# Side-chain substitutions in a nanobody against a Stentor glutaredoxin domain

Target, from a glutaredoxin domain-containing protein of Stentor coeruleus: MGCQYSGYNNNDEIQTNISEPLIDIIKCQFEEYKVLVYSKSDCEDSQKVKQIFRQNDITFEYFEVDNMNEGPQLLVILQKITSRKNPPFVFIKGKFYGSSKEVKNGFASGELSKALLN

Starting nanobody: QVQLQESGGGLEQPGGSLRLSCATSGVFSQYLAIGWYRQAPGKQRELVATFTSGGSINYADFVEGRFTISRDNAKNTVYLQMNGLRPEDTAVYYCHALLFKSGTLELEDYWGQGTQVTVSS

The site combines a loop around target T16 and I18 with a largely hydrophobic helical surface that includes I23, I26, F30, I77 and I81. The nanobody's CDR1 and CDR2 meet the loop, while CDR3 lies against the helices. Numbering is sequential along each chain, with no antibody scheme.

All structures and binding outcomes here are predictions, unsupported by any affinity measurement. Each trial alters the binder in the best design so far and is compared with that design.

## Trial 1: L107R

L107, in CDR3, makes no steady contact with the target. What does arginine do here?

Result: Predicted affinity rises, and L107R is carried forward. R107 forms a salt bridge with target E20, and binder L105 gains contact with target I23. The long, positive side chain probably helps by reaching a charge that leucine cannot pair with.

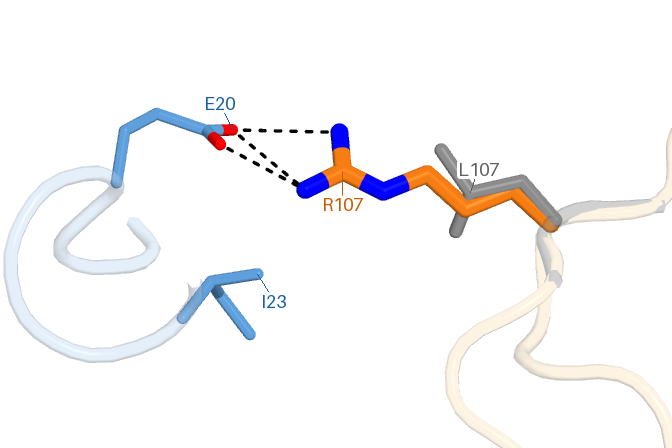
L107R near target E20 and I23, with the old side chain in gray, the new one in orange and target residues in blue. Dashes in these pictures mark polar contacts in a single prediction; some don't hold up in repeat predictions, and the text doesn't count them.

## Trial 2: Y31R and S102Y

Y31 in CDR1 has a backbone hydrogen bond to target K80, and S102 in CDR3 grazes target I81. How do arginine and tyrosine compare?

Result: The pair underperforms badly in silico, yields no reliable pose and is dropped. Arginine may be repelled by K80, or tyrosine may crowd I81, but the two effects cannot be separated.

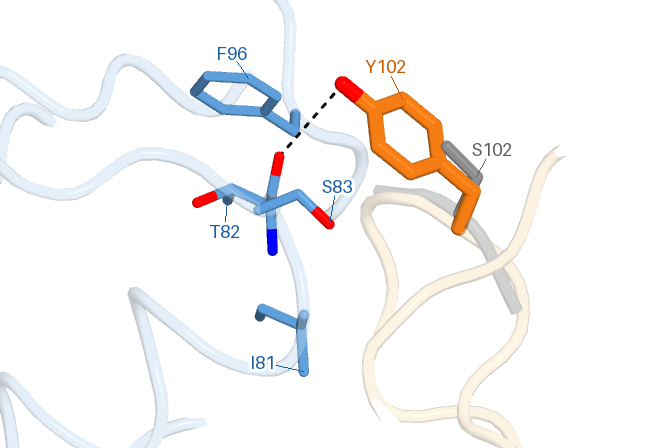
S102Y beside target I81, T82, S83 and F96.

## Trial 3: T52R, L98W and L105K

T52 in CDR2 rests against target Q15 and T16. In CDR3, L98 brushes T16, while L105 contacts target I23, I26, K27, F30 and I81. What follows from these three substitutions?

Result: The variant is predicted to bind far worse and cannot be placed with confidence. Putting lysine's charge on a hydrophobic patch is a plausible cause, though the added bulk at 52 and 98 could also matter.

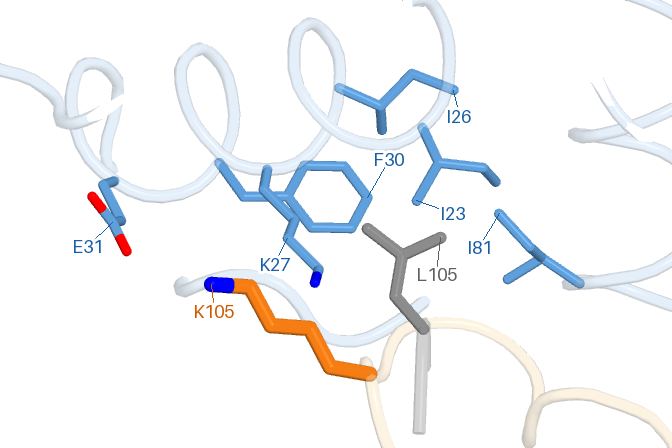
L105K, laid onto the earlier design's pose, with target I23, I26, K27, F30, E31 and I81.

## Trial 4: S56R and G103M

S56 in CDR2 lightly touches target N17, and G103 in CDR3 forms backbone-to-backbone hydrogen bonds with target I81 and F96. What happens when both grow larger?

Result: Predicted affinity falls sharply, with no dependable model of the complex. Glycine allows close approach and unusual backbone angles, which methionine may prevent. Arginine may share the blame.

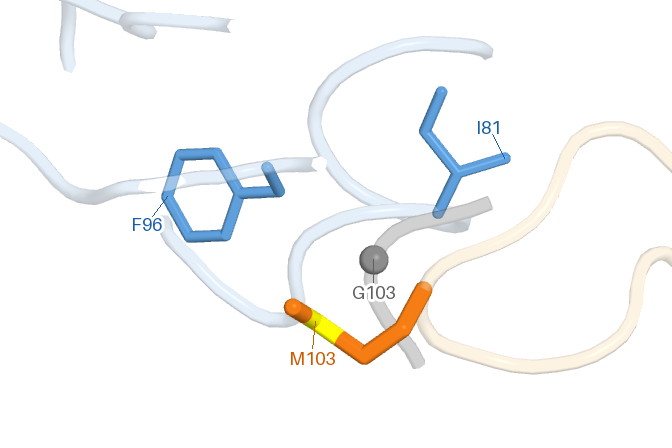
G103M next to target I81 and F96.

## Trial 5: L32G, N58S and F100V

L32 in CDR1 contacts target T16 and I18, N58 in CDR2 skims Q15, and F100 in CDR3 sits against I23, I77, K80 and I81. How do smaller residues fare?

Result: Together they underperform by a wide margin in silico, leaving the pose uncertain. Trimming L32 and F100 probably removes hydrophobic packing from two parts of the site at once.

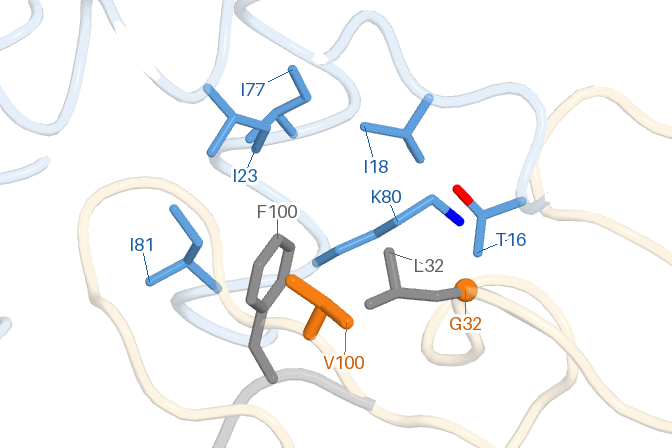
F100V and L32G, laid onto the earlier design's pose, with target T16, I18, I23, I77, K80 and I81.

## Trial 6: Q30F

Q30, in CDR1, hydrogen-bonds to target S83. How does an aromatic ring compare?

Result: Predicted affinity is about the same, and Q30 stays. The ring lies against S83 in place of the hydrogen bond, while binder S53 loses a backbone hydrogen bond to target N17. The gain and losses may roughly cancel.

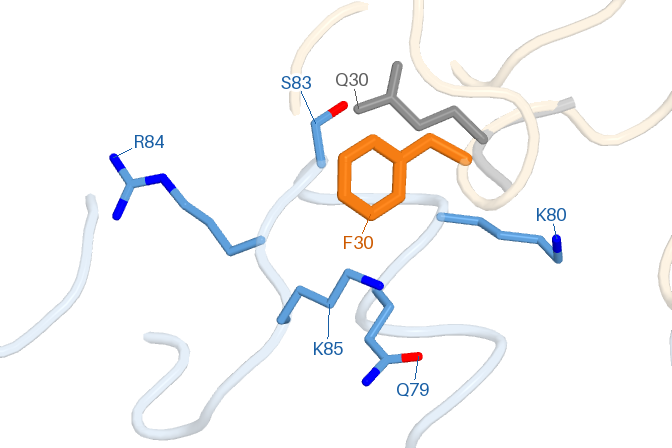
Q30F with target Q79, K80, S83, R84 and K85.

## Trial 7: Q30D and L98F

Binder Q30 bonds to target S83, and L98 only just reaches target T16. What do aspartate and phenylalanine bring?

Result: This design is predicted to bind better, and both substitutions are kept. D30 retains the hydrogen bond and also packs against S83, while F98 covers target I14 and T16. Binder L105 loses its I23 contact. Closer packing at either position could explain the gain.

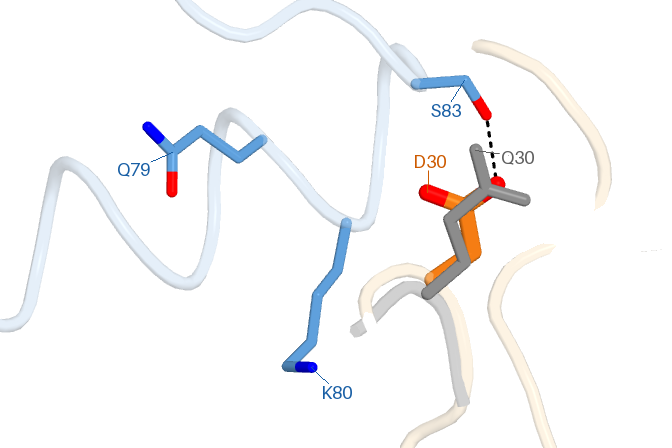
Q30D beside target Q79, K80 and S83.

## Trial 8: Y31F, L32D and S53D

Y31 makes its backbone bond to target K80, and L32 contacts T16 and I18. S53, in CDR2, touches I18 and shares a backbone hydrogen bond with T16. What is the effect of removing tyrosine's hydroxyl and adding two acids?

Result: Predicted affinity falls steeply, and no trustworthy pose emerges. Two carboxylates beside the nonpolar I18 would be costly to strip of water, making them likelier culprits than Y31F, though none is tested alone.

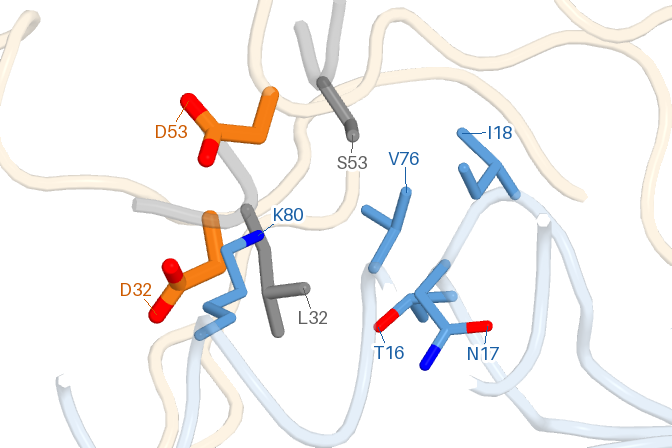
S53D and L32D with target T16, N17, I18, V76 and K80.

## Trial 9: R107L

R107 pairs with target E20. What does restoring leucine do in the present design?

Result: The reversion is predicted to bind much worse, so R107 stays. Leucine again finds no steady partner, and binder S53 loses its backbone bond to target T16. With trial 1, this supports the salt bridge as a real contributor in the models.

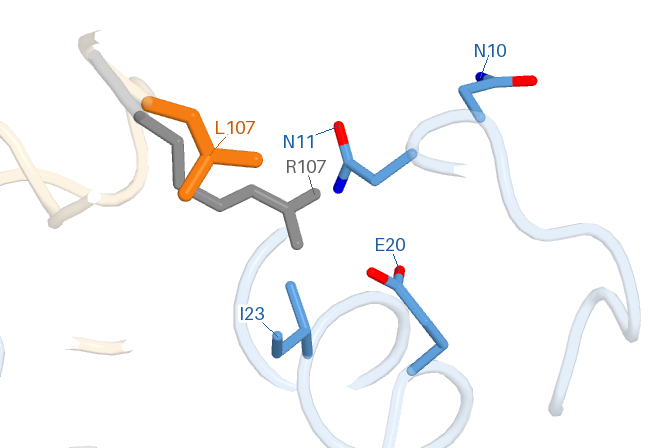
R107L near target N10, N11, E20 and I23.

## Trial 10: S56R

S56 makes only glancing contact with target N17. How does arginine behave as a single substitution?

Result: It underperforms in silico and is not kept. R56 packs against N17, but binder T52 loses target Q15, so the larger side chain may displace its neighbours. The loss is milder than in trial 4, hinting that G103M added damage there, although the backgrounds differ.

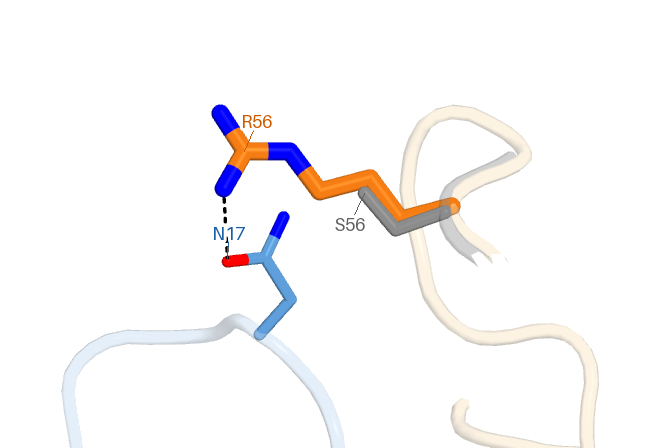
S56R beside target N17.

## Trial 11: D30E

Binder D30 both packs against and hydrogen-bonds to target S83. What does one extra methylene do?

Result: Predicted affinity falls, and D30 remains. E30 merely grazes target K80 and S83. The charge is unchanged, so the lost fit to S83 is the likely cause. Length alone does not explain it, since the equally long glutamine makes the hydrogen bond.

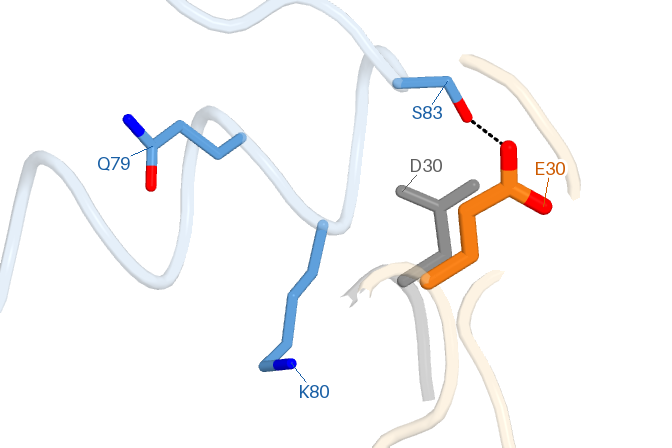
D30E with target Q79, K80 and S83.

## Trial 12: L32I and L105T

L32 contacts target T16 and I18, and L105 contacts target I26, K27, F30 and I81. How do β-branched residues compare?

Result: The pair is predicted to bind far worse, without a credible pose. Threonine is shorter and more polar than leucine and may leave the helical patch poorly filled. Isoleucine's different shape could also disturb CDR1.

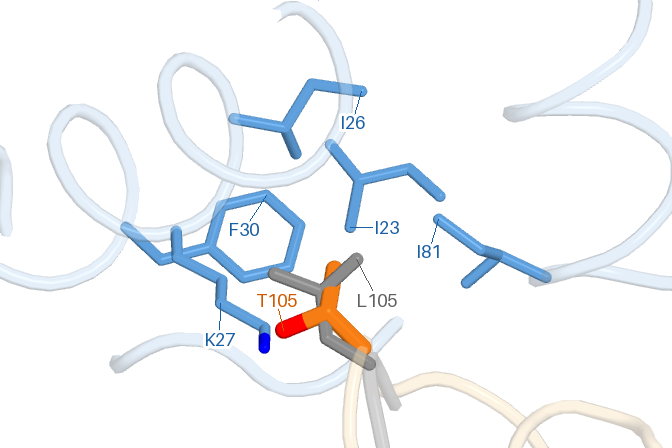
L105T with target I23, I26, K27, F30 and I81.

## Trial 13: D30S and L32G

Binder D30 engages target S83, while L32 lies against T16 and I18. What happens with serine and glycine in their places?

Result: In silico the variant underperforms heavily, and its placement is unresolved. Glycine removes the side chain that covers I18 and may loosen CDR1. L32G also appears in trial 5, which makes it a suspect without isolating it.

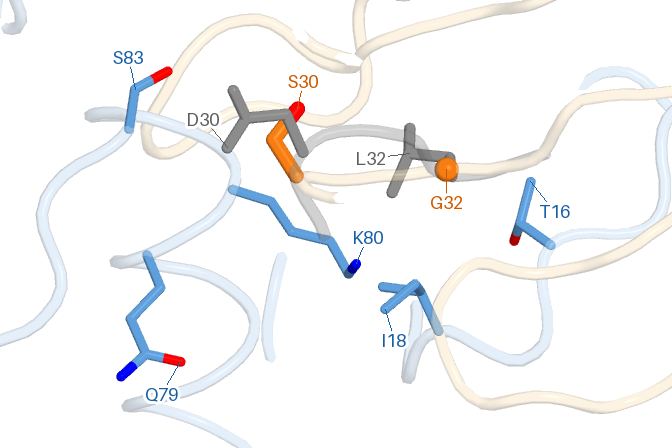
L32G and D30S, laid onto the earlier design's pose, with target T16, I18, Q79, K80 and S83.

## Trial 14: F98Y

F98 rests on target I14 and T16. What difference does a hydroxyl make?

Result: Predicted affinity is essentially unchanged, and F98 is retained. Y98 touches the same two residues, suggesting that the ring does the work and the hydroxyl is simply tolerated.

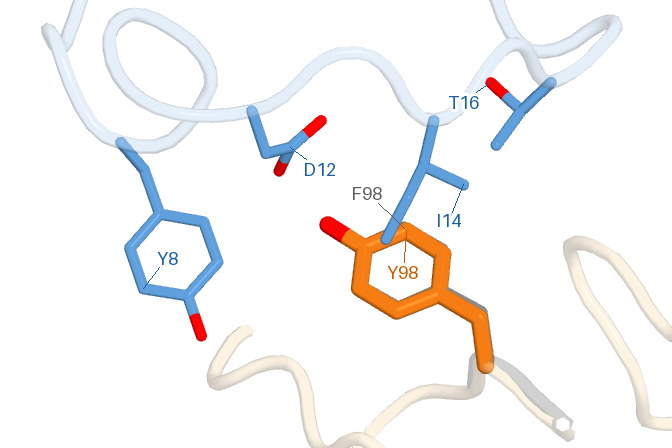
F98Y with target Y8, D12, I14 and T16.

## Trial 15: D30F, H96F and D109Y

Binder D30 bonds to and packs against target S83, while H96 and D109, both in CDR3, scarcely reach target I14. How do these three aromatic replacements fare?

Result: The trio outperforms the best design so far in silico, and all three are carried forward. Binder F30 lies against target Q79, S83 and R84. Binder F96 and Y109 pack around target I14, and Y109 hydrogen-bonds to its backbone. Binder A33, L47 and T50 now touch I14 too, while the T52 contact with Q15 and the S53 backbone bond with T16 are lost.

Enclosing the hydrophobic I14 is a likely source of the gain, especially as phenylalanine at 30 is neutral in trial 6. Still, no single substitution can take the credit.

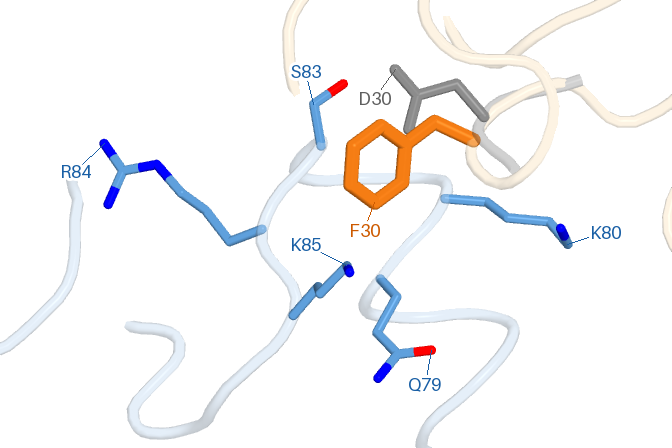
D30F with target Q79, K80, S83, R84 and K85.

## Trial 16: F100P and T104I

F100 contacts target I18, I23, I77, K80 and I81, while T104, also in CDR3, brushes I81, G94 and K95. What do proline and isoleucine do to this loop?

Result: Predicted affinity falls a long way, and no convincing pose is found. Proline removes a broad ring and constrains the backbone, either of which could unseat CDR3. The part played by T104I is unknown.

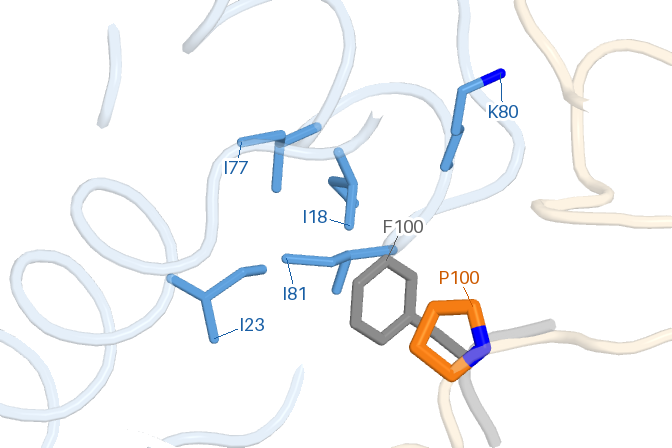
F100P, laid onto the earlier design's pose, with target I18, I23, I77, K80 and I81.

## Trial 17: F96H, F100L and G103N

Binder F96 touches target I14, F100 sits among target I18, I23, I77, K80 and I81, and G103 bonds backbone to backbone with target F96. How do histidine, leucine and asparagine compare?

Result: The variant is predicted to bind much worse, has no reliable pose and is discarded. It may reduce packing at both 96 and 100 while hindering the close backbone approach at 103.

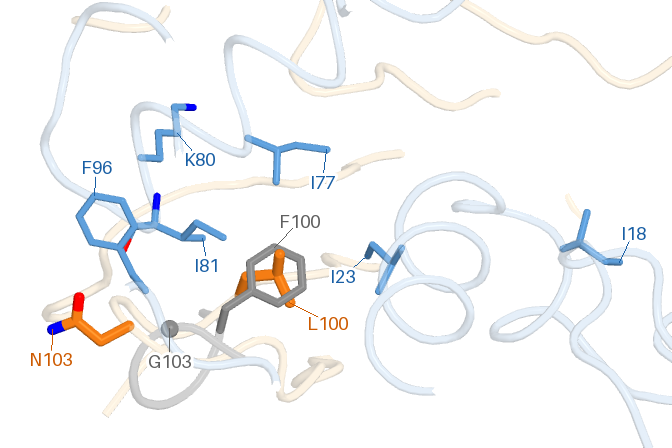
F100L and G103N with target I18, I23, I77, K80, I81 and F96.

## The resulting design

The best design overall comes from trial 15 and differs from the start by Q30F, H96F, L98F, L107R and D109Y. It is predicted to bind far better than the starting nanobody, with a confidently modelled interface.

Final nanobody: QVQLQESGGGLEQPGGSLRLSCATSGVFSFYLAIGWYRQAPGKQRELVATFTSGGSINYADFVEGRFTISRDNAKNTVYLQMNGLRPEDTAVYYCFAFLFKSGTLEREYYWGQGTQVTVSS

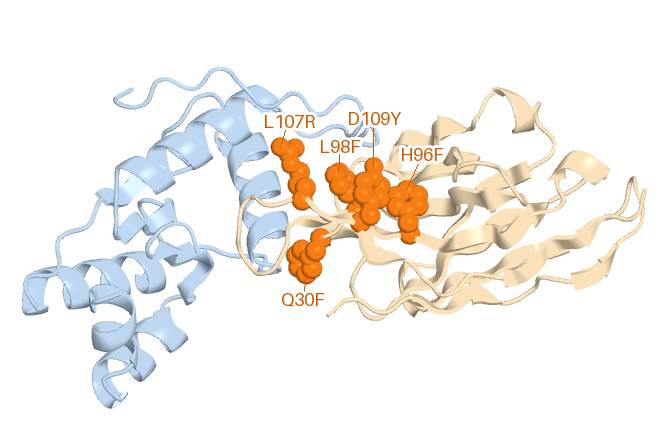
The whole final complex, with the target in pale blue, the binder in pale orange and side chains that differ from the start as orange spheres.

## What this target wants from a binder

The predictions favor hydrophobic cover in two places. On the target's helices, binder F100 and L105 span I23, I26, F30, I77 and I81. On its loop, aromatic residues at binder 96, 98 and 109 surround I14, while L32 covers I18. Either phenylalanine or tyrosine serves at 98.

The best-supported single choice is arginine at binder 107, opposite target E20. The models also favor keeping glycine at 103 for its backbone bond to target F96, along with the backbone bonds from binder S29 and Y31 to target K80. Binder position 30 accepts either a hydrogen-bonding residue or a ring against target S83.

The predictions argue against glutamate at binder 30, arginine at 56 and leucine at 107. They also discourage shrinking, reshaping or charging L32, F100 and L105, or adding a side chain at 103, though that evidence comes only from combined substitutions.